Antibody variants against an ArsR family transcriptional regulator

This site on an ArsR family transcriptional regulator mixes charged and nonpolar side chains on helices beside a proline-containing loop. An antibody must cover the greasy surface without stranding polar groups away from water. All structures and binding outcomes here are computational estimates, with no measurement behind them.

Target: MLKRPVGGQRLEILEWLRDPAAHFPPQRHGDPVEDGVTAAAVAAKLGVPLAVATTHLGLLAGIGAVRTKKIRWRTFYRPDEVRIAEVARMFEKGW

Starting antibody Fv: VH: QVQLVQSGAEVKKPGSSVKVSCKASGGTFSNAVISWVRQAPGQGLEYLGYIAPGRDKARYNQKFKGRVTITADKSTSTAYMELSSLRSEDTAVYYCARRDTAYAWSNEREYWGQGTMVTVSS VL: DVVMTQSPLSLPVTLGQPASISCRSSQSLLYLFGFNNLYWFQQRPGQSPRRLIYKVSNRDSGVPDRFSGSGSGTDFTLKISRVEAEDVGVYYCMQKGPFLRTFGQGTKLEIK

A model of the two together, with the target as the first chain:
Amino acid sequence: MLKRPVGGQRLEILEWLRDPAAHFPPQRHGDPVEDGVTAAAVAAKLGVPLAVATTHLGLLAGIGAVRTKKIRWRTFYRPDEVRIAEVARMFEKGW
Amino acid sequence: QVQLVQSGAEVKKPGSSVKVSCKASGGTFSNAVISWVRQAPGQGLEYLGYIAPGRDKARYNQKFKGRVTITADKSTSTAYMELSSLRSEDTAVYYCARRDTAYAWSNEREYWGQGTMVTVSS
Amino acid sequence: DVVMTQSPLSLPVTLGQPASISCRSSQSLLYLFGFNNLYWFQQRPGQSPRRLIYKVSNRDSGVPDRFSGSGSGTDFTLKISRVEAEDVGVYYCMQKGPFLRTFGQGTKLEIK
């Protein structure tokens, strides 16, 4: 099992959220493109516990790179494209 | 084991359309991403777009401005690329390539079809 | 519009010697996209392309360890530590942005 550094996992999550059709299988609920993806989908893709994926998504949301959307009792995560350009400079400094 | 078999070579006139098929065997087709890439004779690789069949959604290289349509038929595990308003510059070998989205950080194998020569001449 | 530029375009190498191929992006992949999503492909004569390296430095399954990738931002390198006869072909780098994927123009590796 290959594991990436913690900072590398957050960068991959951001990449995936910007083109979710290319990176996630179909969701049972919500459309990955229109609504975003769940923390469970990210956890499955990373091969990590849900709590780890939720922490990564929370950090990305905290810096504004990711937005959340609630539909009924589910939370969906999607990119904030306006903010991502600003975040790219942070990645160059070794996130 | 995953295999991709493409339709045979085609000769087309300018202004017409071509539809190349890419039949996938093995794996779970609905989890796949099928990309299309072309290579003009003696030239490098050029990306056309992809489809995620489980979503029946495709994304395209803007260079082609709607001339490319990428579709999939889940019942036959086949992806299609259609290029319209053909020009002589569209003469190329057209490849499909497959990647599965169900694997995280695993060794992602990328599989390529054998290529389909499309010749556009008057 | 991210342009990927390879050098050299032609690379004659003596069997058993190292080879190095450079790939430069017109804009920092980190700054533009937030990630170094840089790939290397090999196309042997008469064959379909084959992915060698994904995400800068990760070898694909079945790729010998004599191949290695490195780099960040705008500058990326593919190295072959000891060239073998089977390594003849054209090597392409590719950036994979969310909606735009572009290849370098290719580097033809030949045994001299």

Numbering runs sequentially along each chain. Antibody residues are marked heavy or light, and the rest are the target's. Initially, heavy Val33 and heavy Ala52 lie against Ala22 and Ala21, heavy Arg59 pairs with Asp19, and light Lys55 pairs with Glu12 and Glu15.

With proline in place of heavy Trp105 and leucine in place of light Phe33, the first design ranks higher than the start. Both aromatics only graze the target, whereas the proline rests on Trp16 and the leucine meets Leu11, Leu14, Val87 and Phe91. Better nonpolar packing may be responsible, though the pose also shifts. This becomes the running best.

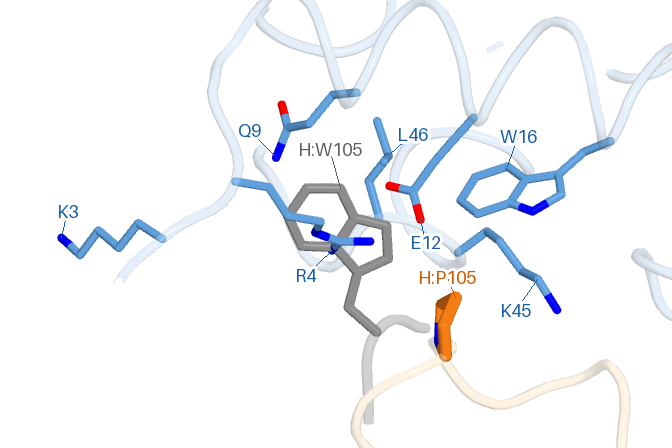
Proline in place of heavy Trp105 near Trp16, Lys45 and Leu46, with the old side chain gray, the new one orange and target residues blue. The close-ups each come from a single predicted structure, whose polar contacts are dashed; the text follows the consensus of the predictions, so the two can differ.

Next come glycine in place of heavy Arg99, tyrosine in place of light Leu32, lysine in place of light Leu33 and valine in place of light Pro98. Computed binding goes down sharply. The arginine's hydrogen bond to the Ala22 backbone and both leucines' packing are at stake, but no reliable pose emerges to locate the damage.

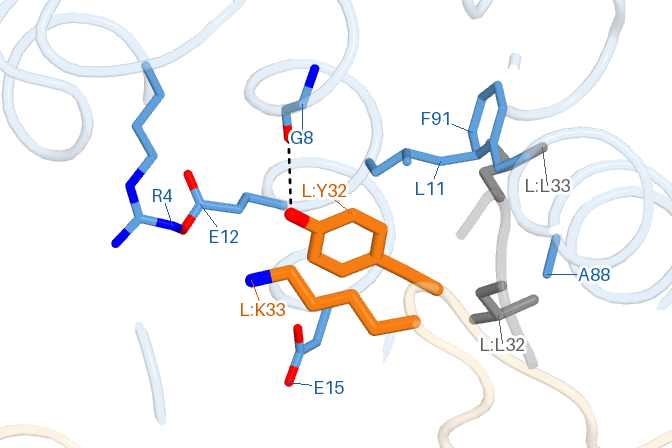
Tyrosine in place of light Leu32 and lysine in place of light Leu33, near Leu11, Glu15 and Phe91.

A design with isoleucine in place of heavy Arg55, methionine in place of heavy Lys57, aspartate in place of heavy Tyr103 and glutamine in place of light Pro98 ranks far lower. Its placement is uncertain. Isoleucine cannot reproduce the arginine's hydrogen bonds to the Ala21 and Phe24 backbone, one possible cost among several.

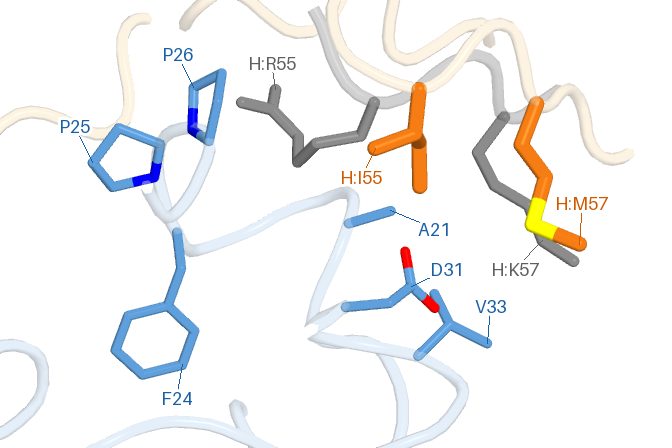
Isoleucine in place of heavy Arg55 and methionine in place of heavy Lys57, overlaid on the earlier pose near Ala21 and Phe24.

Tyrosine in place of light Lys55 and tryptophan in place of light Ser57 lower computed binding. The lysine forms a salt bridge with Glu15, while the serine has no consistent partner. Lost charge or added bulk could matter, but the new geometry is too doubtful to say.

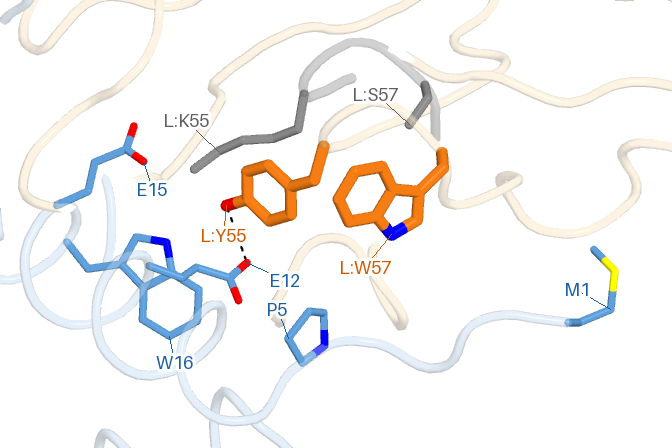
Tyrosine in place of light Lys55 and tryptophan in place of light Ser57, near Glu12, Glu15 and Trp16.

Another design puts valine in place of heavy Ala52, aspartate in place of heavy Arg59, leucine in place of light Gly34 and leucine in place of light Pro98. It is predicted to bind much worse. Turning the salt-bridge partner of Asp19 into an acid plausibly causes repulsion, although without a dependable pose, crowding by the larger side chains is also possible.

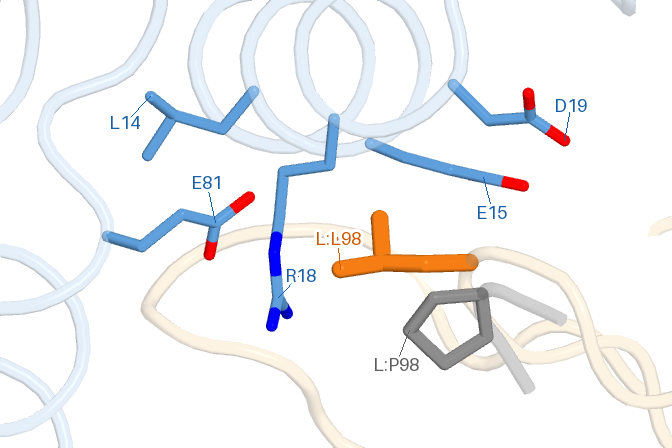
Leucine in place of light Pro98, overlaid on the earlier pose near Arg18 and Asp19.

With tyrosine in place of heavy Thr101 and aspartate in place of heavy Arg109, computed binding falls steeply. The threonine nestles against His23, Phe24 and Pro25, its backbone bonding to Lys45; the arginine has no regular target contact. A ring may not fit here, but the variant cannot be placed with confidence.

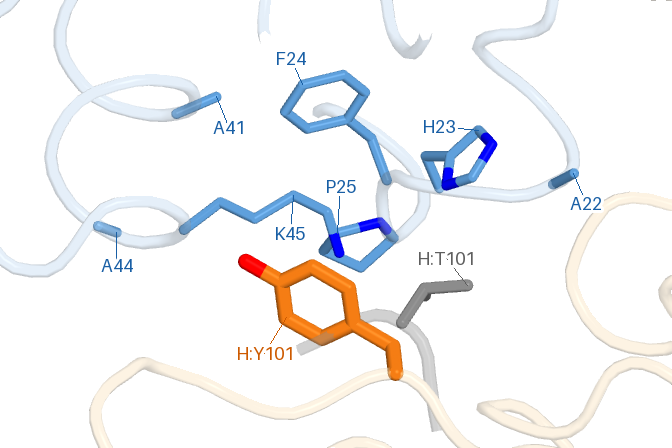
Tyrosine in place of heavy Thr101, near His23, Phe24 and Lys45.

Tryptophan in place of heavy Ala52 with valine in place of heavy Arg99 ranks far lower. The alanine sits directly against Ala21, where tryptophan may lack room, and valine cannot supply the side-chain hydrogen bond to Ala22. No trustworthy pose settles the cause.

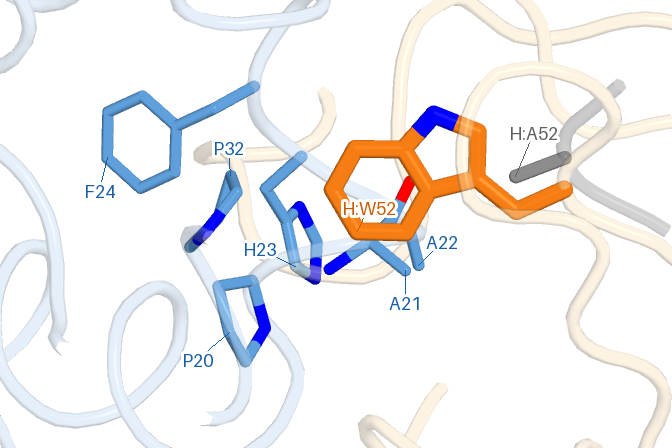
Tryptophan in place of heavy Ala52, overlaid on the earlier pose near Ala21 and Ala22.

Still on the first design, tyrosine goes in place of heavy Arg55, glutamine in place of heavy Tyr103, valine in place of light Leu32 and lysine in place of light Leu33. Computed binding goes up. The new tyrosine keeps the arginine's packing on Ala21, Phe24, Pro25 and Pro26, adds Pro32, and hydrogen-bonds to the Phe24 and Pro25 backbone. Aromatic rings often sit well against prolines, which may help here.

The glutamine retains a backbone bond to Lys45, the valine trades Arg18 and Ile84 for Leu11, and the lysine gives up the leucine's nonpolar contacts. Elsewhere, heavy Lys57 reaches Val33 and light Pro98 settles against Arg18. No mutation can be credited alone, and all four enter the running best.

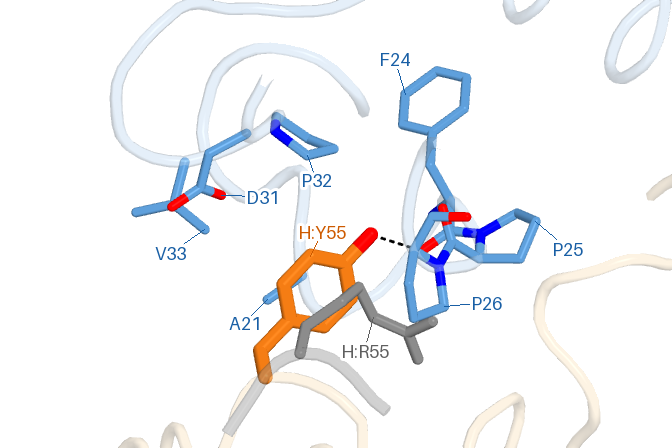
Tyrosine in place of heavy Arg55, near Phe24, Pro25, Pro26 and Pro32.

Proline in place of heavy Tyr55 and glutamine in place of heavy Arg59 give a design predicted to bind worse. The proline only brushes Ala21 and Pro26, and the salt bridge to Asp19 dwindles to a faint contact. Either loss could account for the drop.

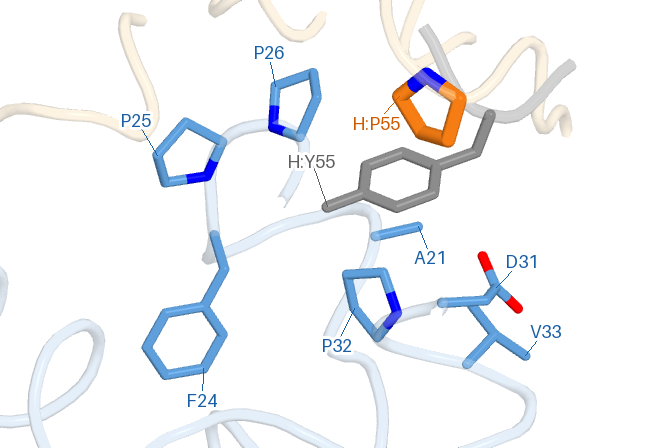
Proline in place of heavy Tyr55, near Ala21 and Pro26.

Threonine in place of heavy Arg99 and phenylalanine in place of light Ser28 leave the ranking about level. The Ala22 hydrogen bond disappears, as does some packing on Arg18, Asp19 and Val33, while the phenylalanine lies more fully against Glu92. These changes may offset each other. Neither mutation is kept.

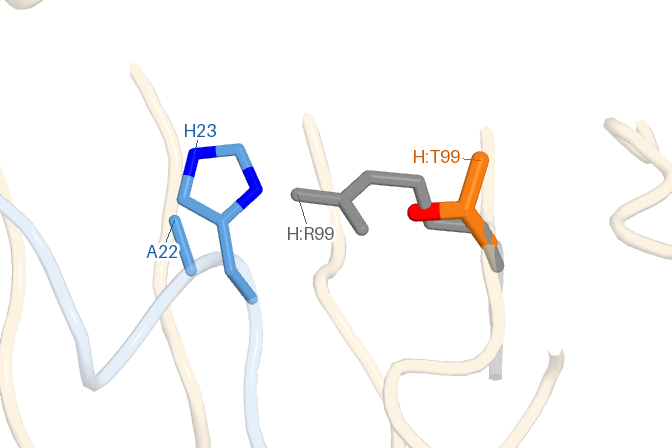
Threonine in place of heavy Arg99, near Ala22 and His23.

With leucine in place of light Lys33 and asparagine in place of light Lys55, computed binding is essentially unchanged. The leucine gains Leu14, Ile84 and Val87, but the asparagine forfeits salt bridges to Glu12 and Glu15, perhaps cancelling a benefit. The running best stands.

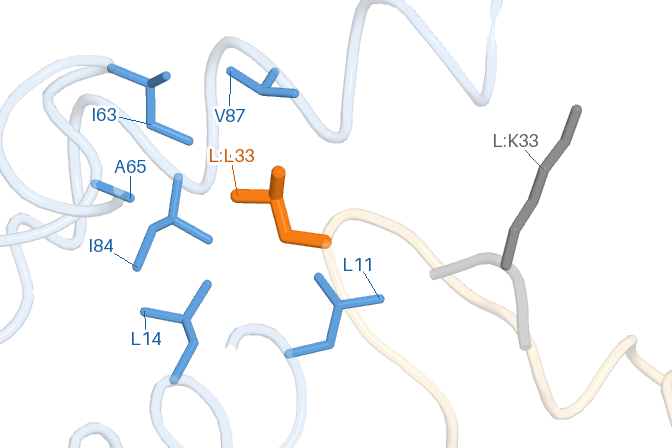
Leucine in place of light Lys33 near Leu14, Ile84 and Val87, with the old binder overlaid on the new pose.

A design carrying isoleucine in place of heavy Tyr55 and tyrosine in place of light Val32 ranks lower. The isoleucine keeps the proline contacts but loses Ala21, Phe24 and the hydrogen bonds. The new tyrosine retains Leu11 and adds Ala88 and a backbone bond to Glu92. The heavy-chain losses may outweigh these gains, though neither mutation is tested alone.

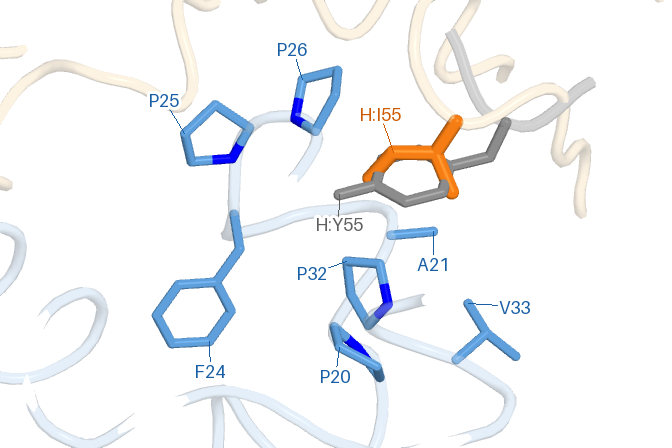
Isoleucine in place of heavy Tyr55, near Pro25, Pro26 and Pro32.

Arginine in place of heavy Tyr55 and isoleucine in place of heavy Thr101 send computed binding far down. The arginine still bonds to the target backbone but misses Pro32. The isoleucine loses the backbone bond to Lys45, and heavy Pro105 slides from Trp16 to Leu46 and Gly47, suggesting that a displaced antibody loop contributes.

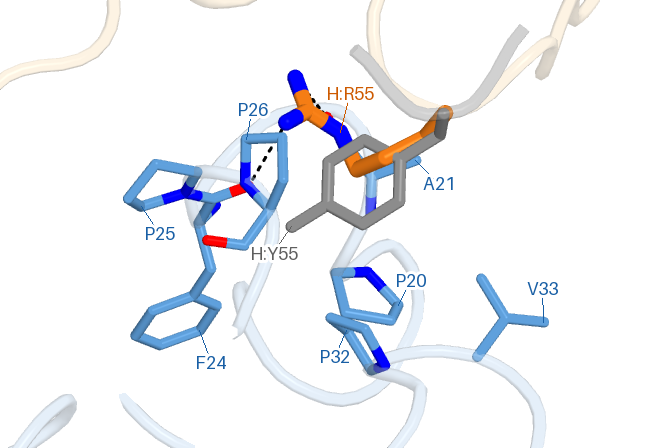
Arginine in place of heavy Tyr55, near Ala21, Phe24 and Pro32.

Given threonine in place of heavy Ala104 and leucine in place of light Lys33, the antibody is predicted to bind better. The threonine skims Ala44 through Gly47, where alanine skims only Lys45, and the leucine lightly meets Leu11, Leu14 and Arg18. Meanwhile, light Lys55 loses Glu12 and heavy Tyr50 loses its packing on Asp19. These contacts do not readily explain the gain. Both mutations join the running best.

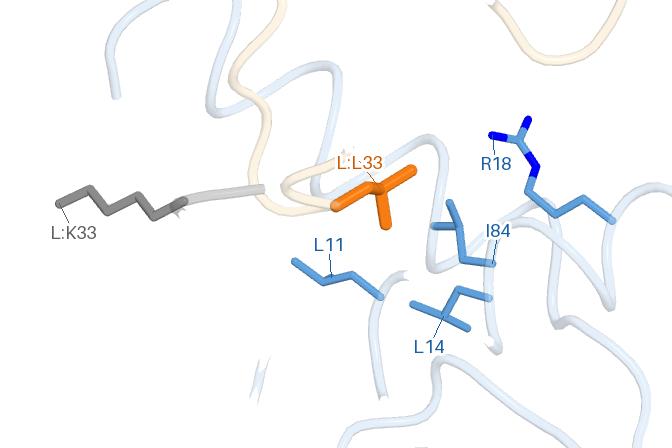
Leucine in place of light Lys33 near Leu11, Leu14 and Arg18, with the old binder overlaid on the new pose.

Glutamate in place of heavy Pro105 with serine in place of light Leu33 ranks lower. The glutamate abandons Trp16 without finding another partner, and the serine only grazes Arg18. Polar side chains probably cover these nonpolar surfaces less well.

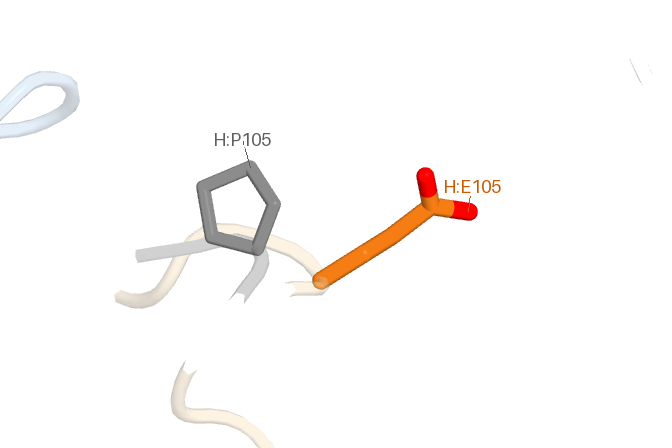
Glutamate in place of heavy Pro105, with the old binder overlaid on the new pose and no target residue near enough to draw.

Aspartate in place of heavy Tyr55 and glutamine in place of light Lys96 leave computed binding about the same. The aspartate keeps only Ala21 and Pro26, and the glutamine gives up a salt bridge to Glu15, while heavy Tyr50 regains packing on Asp19. Why these losses cost so little is unclear. Neither mutation is carried forward.

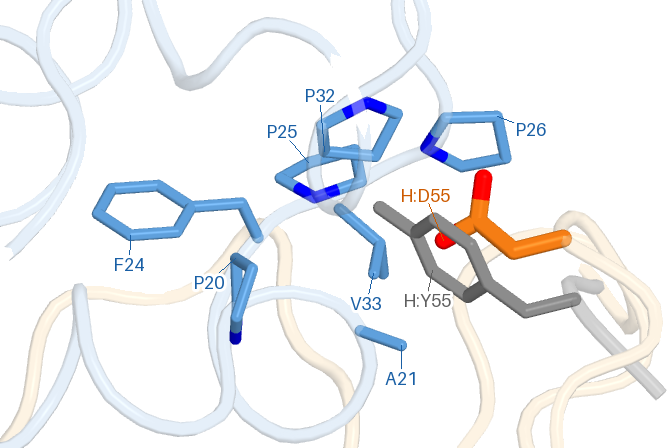
Aspartate in place of heavy Tyr55, near Ala21 and Pro26.

The overall best differs from the start by heavy Tyr55, Gln103, Thr104 and Pro105, and light Val32 and Leu33. It ranks far higher than the start, with moderate confidence in its predicted interface.

Final design: VH: QVQLVQSGAEVKKPGSSVKVSCKASGGTFSNAVISWVRQAPGQGLEYLGYIAPGYDKARYNQKFKGRVTITADKSTSTAYMELSSLRSEDTAVYYCARRDTAQTPSNEREYWGQGTMVTVSS VL: DVVMTQSPLSLPVTLGQPASISCRSSQSLLYVLGFNNLYWFQQRPGQSPRRLIYKVSNRDSGVPDRFSGSGSGTDFTLKISRVEAEDVGVYYCMQKGPFLRTFGQGTKLEIK

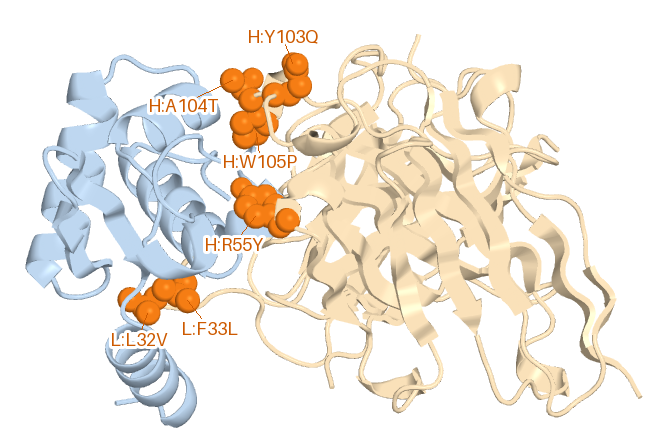
The final complex, with the target pale blue, the binder pale orange and side chains that differ from the start as orange spheres.

Because mutations always come in groups, each preference is an inference. The predictions favor a small side chain at heavy 52 against Ala21, arginine at heavy 59 opposite Asp19, threonine at heavy 101 between His23 and Lys45, and proline at heavy 105 on Trp16. At heavy 55, tyrosine offers both proline packing and hydrogen bonds, though aspartate is tolerated in one pairing. On the light chain, they favor lysine at 55 facing Glu15 and, less strictly, leucine at 33 near Leu11 and Leu14. They argue against bulk at heavy 52 or 101, against proline or isoleucine at heavy 55, against an acid at heavy 105, and against removing the positive charge opposite Asp19.